User: The target is an Asp23/Gls24 family envelope stress response protein from Mollicutes, and the binder is a nanobody.

Target: MFFVSTIDEFVVQTIREAVITVPGVVGLANFSANNKKDLSTNDIHKAIEFVIDKNIQHFKIHVILLYGVNILDILKEIQIRIKYELEKNFKNNIEHKVDVIVEDLI

Starting design: QVQLQESGGGLVQAGGSLRLSCAASGSSRTNRFVGWYRQAPGKEREFVATISRFGSAFYADSVKGRFTISRDNAKNTVYLQMNSLKPEDTAVYYCAVIKIYVNGDFKLTDYWGQGTQVTVSS

Computed backbone of the complex, before any changes:
Amino acid sequence: MFFVSTIDEFVVQTIREAVITVPGVVGLANFSANNKKDLSTNDIHKAIEFVIDKNIQHFKIHVILLYGVNILDILKEIQIRIKYELEKNFKNNIEHKVDVIVEDLI
Amino acid sequence: QVQLQESGGGLVQAGGSLRLSCAASGSSRTNRFVGWYRQAPGKEREFVATISRFGSAFYADSVKGRFTISRDNAKNTVYLQMNSLKPEDTAVYYCAVIKIYVNGDFKLTDYWGQGTQVTVSS
Repeated sequence: MFFVSTIDEFVVQTIREAVITVPGVVGLANFSANNKKDLSTNDIHKAIEFVIDKNIQHFKIHVILLYGVNILDILKEIQIRIKYELEKNFKNNIEHKVDVIVEDLI
Repeated sequence: QVQLQESGGGLVQAGGSLRLSCAASGSSRTNRFVGWYRQAPGKEREFVATISRFGSAFYADSVKGRFTISRDNAKNTVYLQMNSLKPEDTAVYYCAVIKIYVNGDFKLTDYWGQGTQVTVSS
């Protein structure tokens, strides 16, 4: 479920690739899942929320990470990669806020 | 706001068992990880166990095989079954909502229970 779908599909798929290749990322998480069998998804549109509020663009991505690794480093790397792709594709004075939400660990 | 209500602590002989309960208010979707920490006198608070809203359970090495964390989604309650208790398990046990966040913060939650005393006599 998307709150706002204003991002070009090429950009969305570029973000997907940038995220799933971060070491420690198991996969994307369907934020609407009610049980574990439905949690993992290859469809990035089930894993992202993008909302514009005033001059701030909020991007949320839901992920599954490895247990026992430095989760903070993984989260920062994901955030950096997404922010880069968003800023490259939205060349204006709008602030981008990127939230990475851990739905489960494996 | 999340409210946490703990119960089940007490005095038990070594080798005995106790079950702690934590009733949490709020949505399970926002309380993605609920867990237990403990603090013995003069020591830092330490992680014991956590469970995700999907039932994935993780334990500190010191309690693996002896403690089992579980959750009842219908009651929004998390349990810690503590078996084969040892004197070194003596501590105040705290229920907590654990948040894993991206904005540069790893926050252990501001949402802690009052704590429940577990005392294991030799």

How does the binder sit?

Expert: All structures and binding outcomes here are computed rather than measured. Numbering runs sequentially along each chain, without an antibody scheme.

In CDR1, Arg29 hydrogen-bonds to a target loop, Arg32 forms a salt bridge with target Glu103, and Phe33 covers target residues 102 to 105. In CDR2, Arg53 also pairs with target Glu103, Ser52 and Ser56 hydrogen-bond to target Asp104, and Phe54 and Phe58 pack nearby. CDR3 rests Ile100 and Val102 against a target strand, with the latter also reaching a helix.

User: Say we engineer p.Ser56Ala into the binder. Gain, loss, or no real change in binding?

Expert: A predicted loss. Binder Ser56 hydrogen-bonds to target Lys36 and Asp104, whereas alanine, lacking the hydroxyl, only grazes Asp104 and Leu105. This charged patch seems to want a hydrogen-bonding partner. The starting design remains the baseline.

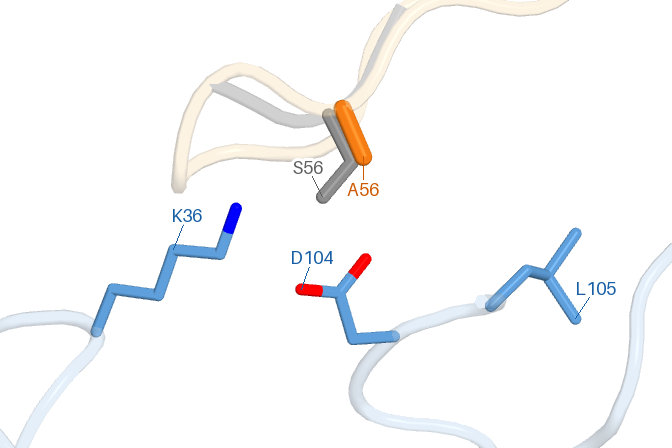
The p.Ser56Ala site, with the old side chain gray, the new one orange, and target Lys36, Asp104 and Leu105 blue. Each close-up shows one of several predicted models, with close polar atoms joined by dashes; the text counts only contacts that most of the models share.

User: If the baseline acquires p.Arg29Tyr and p.Ser56Asp, which direction does binding move?

Expert: Sharply downward, the model predicts. Binder Arg29 normally bonds to target Phe31 and Asn34, and Ser56 to target Lys36 and Asp104, but this variant cannot be placed reliably. Aspartate might repel Asp104, though either mutation could be responsible. Both are dropped.

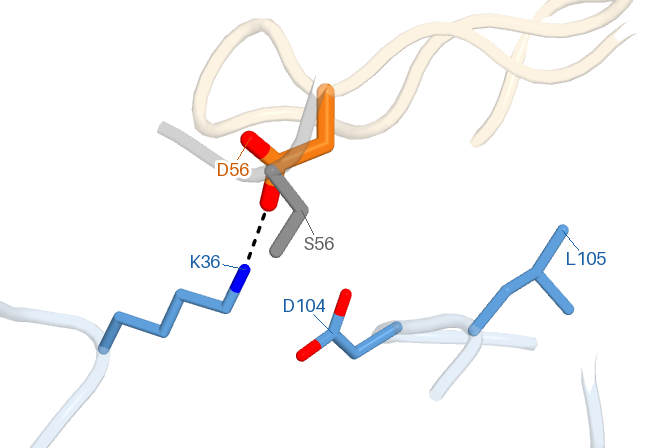
The p.Ser56Asp site with target Lys36, Asp104 and Leu105.

User: How do p.Arg29Leu and p.Val102Tyr affect recognition of the target?

Expert: Predicted recognition looks essentially the same, so neither is kept. Where valine touches target Leu75 and Val100, tyrosine spreads over Leu72, Leu75, Lys76 and Gln79 of the helix. However, binder Leu29 finds no lasting contact, and Arg32 loses its salt bridge. Gains and losses may cancel.

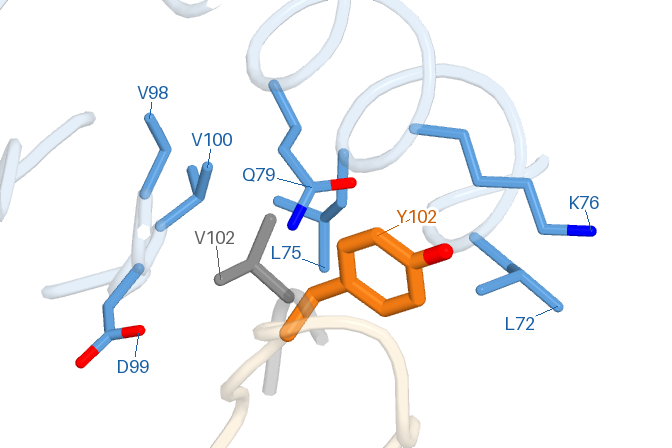
The p.Val102Tyr site with target Leu72, Leu75, Lys76 and Gln79.

User: Does p.Ile100Leu reduce binding?

Expert: No, it increases predicted binding, and joins the baseline. Like isoleucine, leucine lies against target Val102, but it adds a backbone hydrogen bond there and reaches target Leu105. Moving the side chain's branch outward plausibly lets CDR3 settle against the strand.

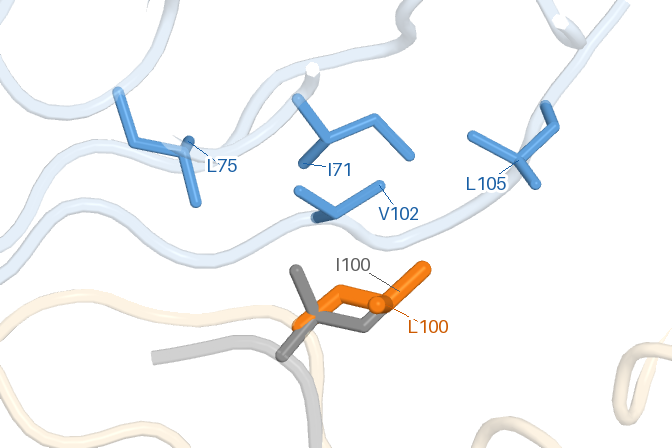
The p.Ile100Leu site with target Ile71, Leu75, Val102 and Leu105.

User: True or false: p.Phe54Val with p.Phe58Asn strengthens binding.

Expert: False; modelled binding gets much weaker, and the baseline stands. Binder Val54 still meets target Asn35, Lys36 and Leu39 but no longer Asp104. Binder Asn58 keeps target Tyr67 and trades packing against Leu105 for a bond to its backbone. Lost aromatic surface is a likely cause, though the mutations' shares are unknown.

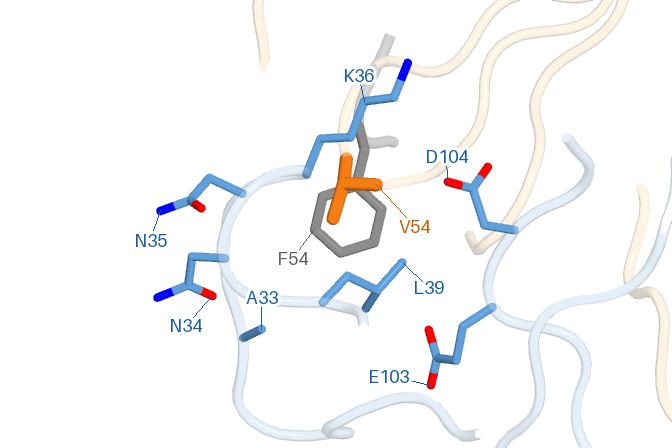
The p.Phe54Val site with target Asn35, Lys36, Leu39 and Asp104.

User: Is complex formation favoured or disfavoured by p.Val102Leu?

Expert: Neither; it is predicted to stay about the same. In this baseline, binder Val102 touches target Leu75 and Gln79 and pairs with the backbone of Val100. Leucine keeps all this and adds target Lys76, without evident benefit. Valine stays.

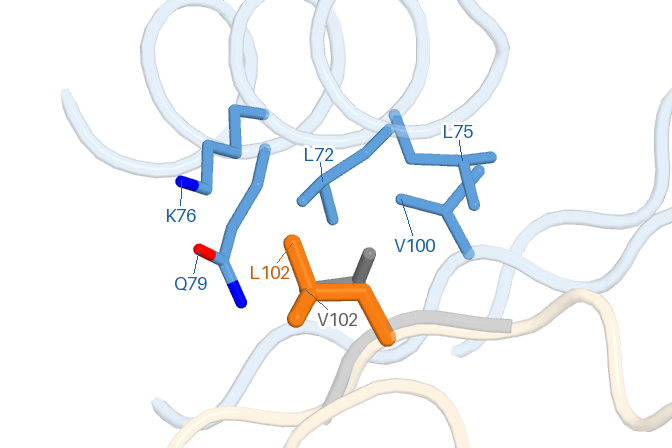
The p.Val102Leu site with target Leu75, Lys76, Gln79 and Val100.

User: Say we introduce p.Tyr101Thr. Gain, loss, or no real change?

Expert: A computed loss, so it is not kept. Binder Tyr101 leans on target Ile101, whereas threonine only brushes target Ile71. The binder shifts, and its Phe33 loses target Val102, Glu103 and Asp104. Packing at position 101 may help hold the interface in register.

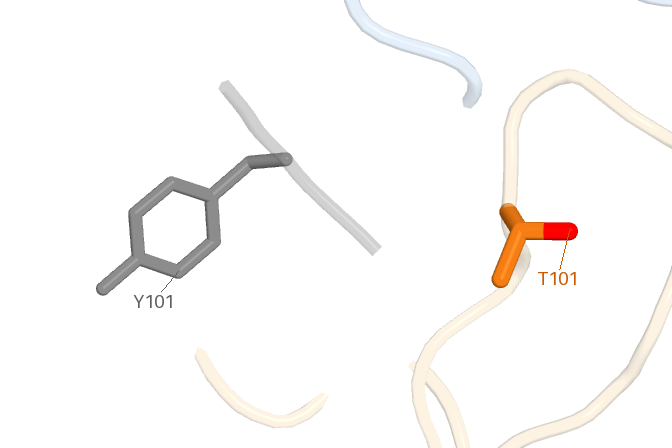
The p.Tyr101Thr site, with the old binder laid onto the new pose and no target residue near enough to draw.

User: Supposing the baseline acquires p.Tyr101Ile and p.Phe106His, which way does binding move?

Expert: Upward, according to the prediction, and both are carried forward. Binder Ile101 preserves the packing against target Ile101, suggesting that this position needs hydrophobic bulk but no ring. Binder His106 gives up phenylalanine's contact with target Gln79 and finds no stable replacement. These contacts do not explain the gain, and neither mutation can be credited alone.

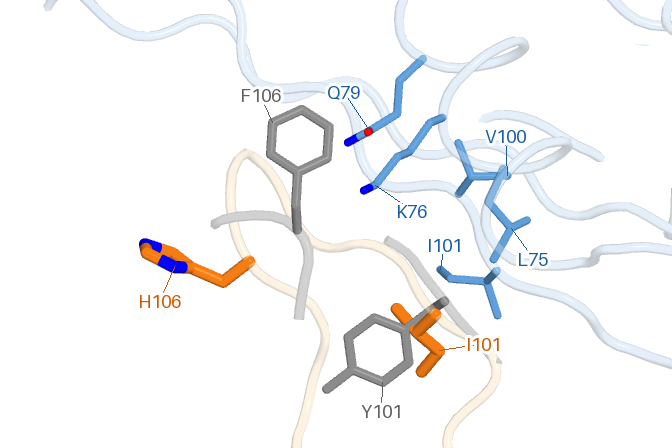
The p.Tyr101Ile and p.Phe106His sites with target Leu75, Gln79 and Ile101.

User: What do p.Ser56His and p.Val102Leu together do to recognition?

Expert: Predicted recognition improves, and both enter the baseline. Histidine retains serine's hydrogen bonds to target Lys36 and Asp104, packs against both, and bonds to the backbone of Leu105. Leucine again adds target Lys76, while binder Asn103 gains a bond to target Lys97. Since leucine alone changes little on an earlier baseline, histidine is the likelier contributor, though they may cooperate.

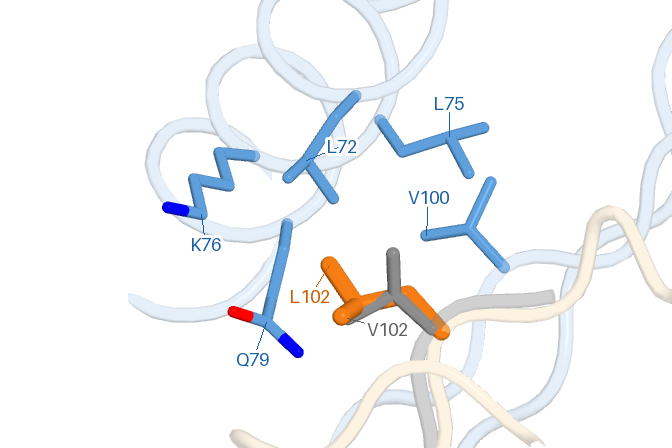
The p.Val102Leu site with target Leu72, Leu75, Lys76 and Gln79.

User: Do p.Arg32Leu and p.Gly104Gln reduce binding?

Expert: Yes, predicted binding falls steeply, and both are discarded. Binder Leu32 cannot form arginine's salt bridge with target Glu103. The backbone of binder Gly104 bonds to target Gln79, Val98 and Asp99, whereas glutamine merely rests against Lys97. Glycine may allow a backbone shape that glutamine resists, but the lost charge could matter as much.

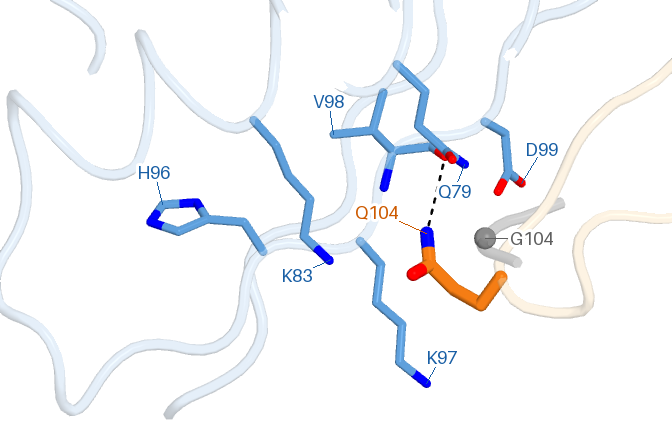
The p.Gly104Gln site with target Gln79, Lys97, Val98 and Asp99.

User: True or false: p.Leu102Ile strengthens binding.

Expert: False; computed binding weakens, so leucine stays. Isoleucine keeps target Leu75, Lys76 and Gln79 and the backbone bond to Val100, which it also packs against. Yet binder His56 and Asn103 lose their bonds to target Lys36 and Lys97, respectively. Valine is tolerated here, so branching near the backbone seems insufficient as an explanation; branching plus extra bulk may nudge the binder.

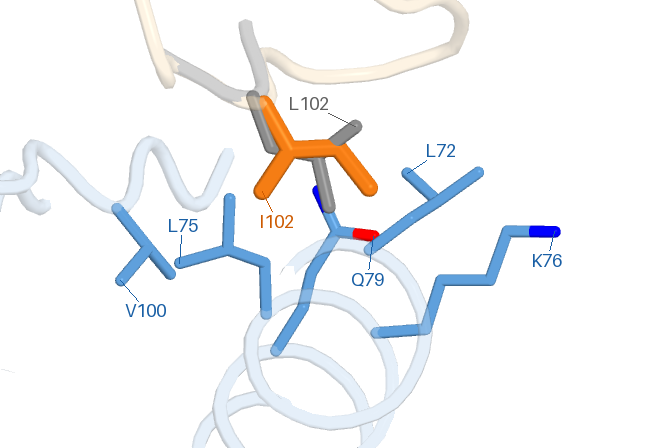
The p.Leu102Ile site with target Leu75, Lys76, Gln79 and Val100.

User: Is complex formation favoured or disfavoured by p.Arg32Phe with p.Phe54Tyr?

Expert: Strongly disfavoured in the model, so neither is kept. Binder Phe32 still lies against target Ile101 and Glu103 but forms no salt bridge, and Tyr54 keeps phenylalanine's packing partners. Binder Arg29 also loses its bonds to target Ala33 and Asn34. The missing charge is a plausible cause, although the added hydroxyl cannot be cleared.

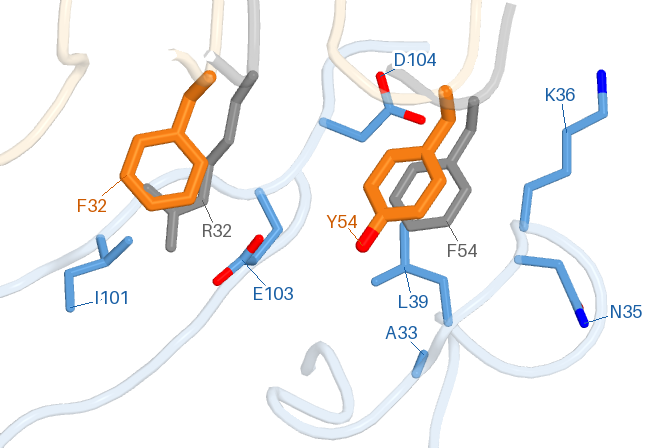
The p.Arg32Phe and p.Phe54Tyr sites with target Lys36, Leu39, Ile101 and Glu103.

User: Say we build in p.Phe33Trp and p.Asp105Glu. Gain, loss, or no real change?

Expert: A large predicted loss, leaving the baseline unchanged. Tryptophan keeps target Asp104 and Leu105 but loses Val102 and Glu103, and binder Arg29 lets go of the target loop. Binder Asp105 only skims target Gln79, and glutamate has no steady partner. An oversized ring is the more obvious suspect, but it is not tested alone.

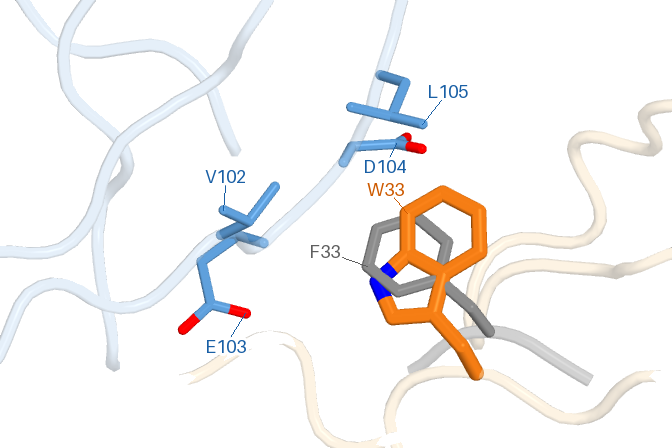
The p.Phe33Trp site with target Val102, Glu103, Asp104 and Leu105.

User: If the baseline takes on p.Arg29Pro and p.Phe54Leu, where does binding go?

Expert: It is expected to go down, so both are dropped. Proline cannot donate arginine's hydrogen bonds to target Ala33 and Asn34. Binder Leu54 gains target Asn34 but loses Asp104, and binder His56 loses its bonds to target Lys36 and Leu105. Either mutation may loosen this region.

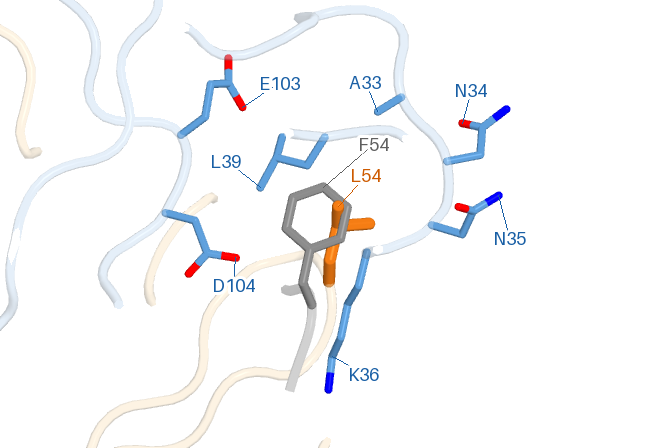
The p.Phe54Leu site with target Asn34, Asn35, Lys36, Leu39 and Asp104.

User: I wonder how p.Asn103Val affects recognition.

Expert: Modelled recognition is essentially the same, and asparagine stays. Valine still packs against target Asp99 but drops the hydrogen bond to Lys97, while binder Gly104 loses its backbone pairing with target Val98. Those bonds may contribute little overall.

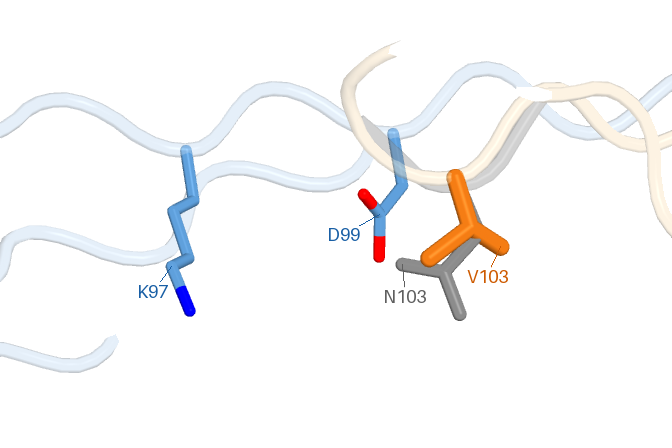
The p.Asn103Val site with target Lys97 and Asp99.

User: Do p.Phe33Ser and p.Leu102Asp reduce binding?

Expert: Yes, predicted binding drops greatly, and neither is kept. Binder Phe33 normally covers target residues 102 to 105, and binder Leu102 meets the helix around target Leu75. No reliable pose emerges for the variant, so its contacts are unknown. Small polar replacements probably strip hydrophobic packing from both patches.

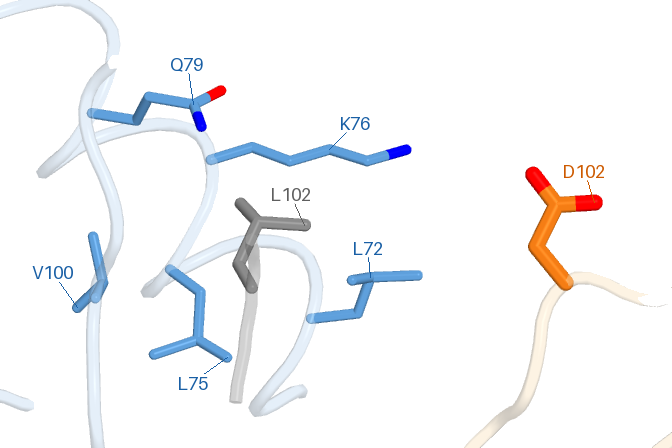
The p.Leu102Asp site, with the variant laid onto the earlier design's pose, beside target Leu75, Lys76 and Gln79.

User: True or false: p.Leu100Trp with p.Leu102Glu strengthens binding.

Expert: False; predicted binding gets weaker, and both leucines stay. Tryptophan retains target Ile71, Val102 and Leu105, glutamate retains target Leu75, Lys76 and Gln79, and both backbone bonds survive. However, binder His56 loses its bonds to target Lys36 and Leu105, and binder Asn103 its bond to target Lys97. Extra bulk, or charge beside a hydrophobic patch, may disturb the fit.

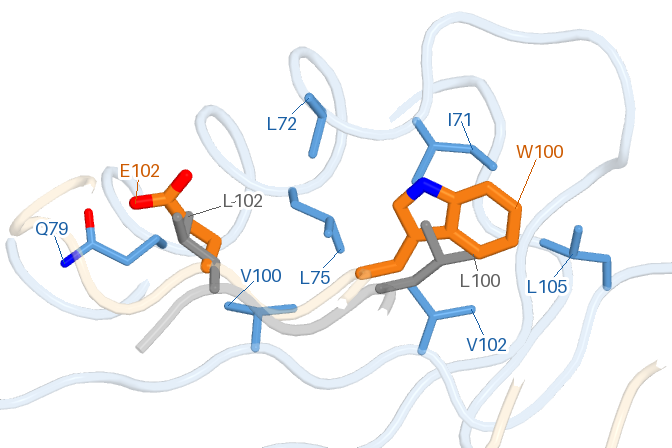
The p.Leu100Trp and p.Leu102Glu sites with target Ile71, Leu75, Val102 and Leu105.

User: Which design comes out best?

Expert: The one carrying p.Ser56His, p.Ile100Leu, p.Tyr101Ile, p.Val102Leu and p.Phe106His. It is predicted to bind far better than the start, with a confidently modelled interface.

Final design: QVQLQESGGGLVQAGGSLRLSCAASGSSRTNRFVGWYRQAPGKEREFVATISRFGHAFYADSVKGRFTISRDNAKNTVYLQMNSLKPEDTAVYYCAVIKLILNGDHKLTDYWGQGTQVTVSS

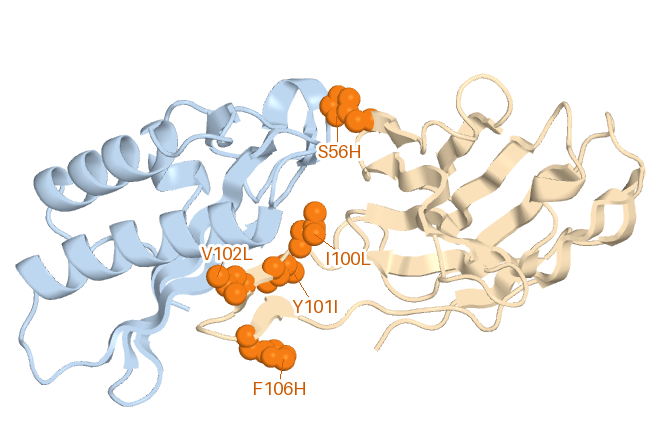
The whole final complex, with the target pale blue, the binder pale orange, and side chains that differ from the start as orange spheres.

User: What does this target want from a binder?

Expert: The predictions favour a CDR3 that pairs its backbone with the target strand from Val98 to Val102. On the binder, that goes with leucine at 100, a sizeable hydrophobic residue at 101 and probably glycine at 104. Position 102 accepts leucine or valine, and perhaps tyrosine, while 103 takes asparagine or valine.

Around target Glu103 and Asp104, they favour positive charge from binder Arg32 and Arg53, and hydrogen bonds from Ser52 and His56. Phenylalanines at binder positions 33, 54 and 58 supply the surrounding packing, while Arg29 reaches the target loop.

They argue against alanine at binder position 56, threonine at 101 and isoleucine at 102. Less certainly, because the evidence comes from paired mutations, they also disfavour removing the charge at 32, replacing those phenylalanines or Gly104, tryptophan at 100, and acidic side chains at 56 or 102.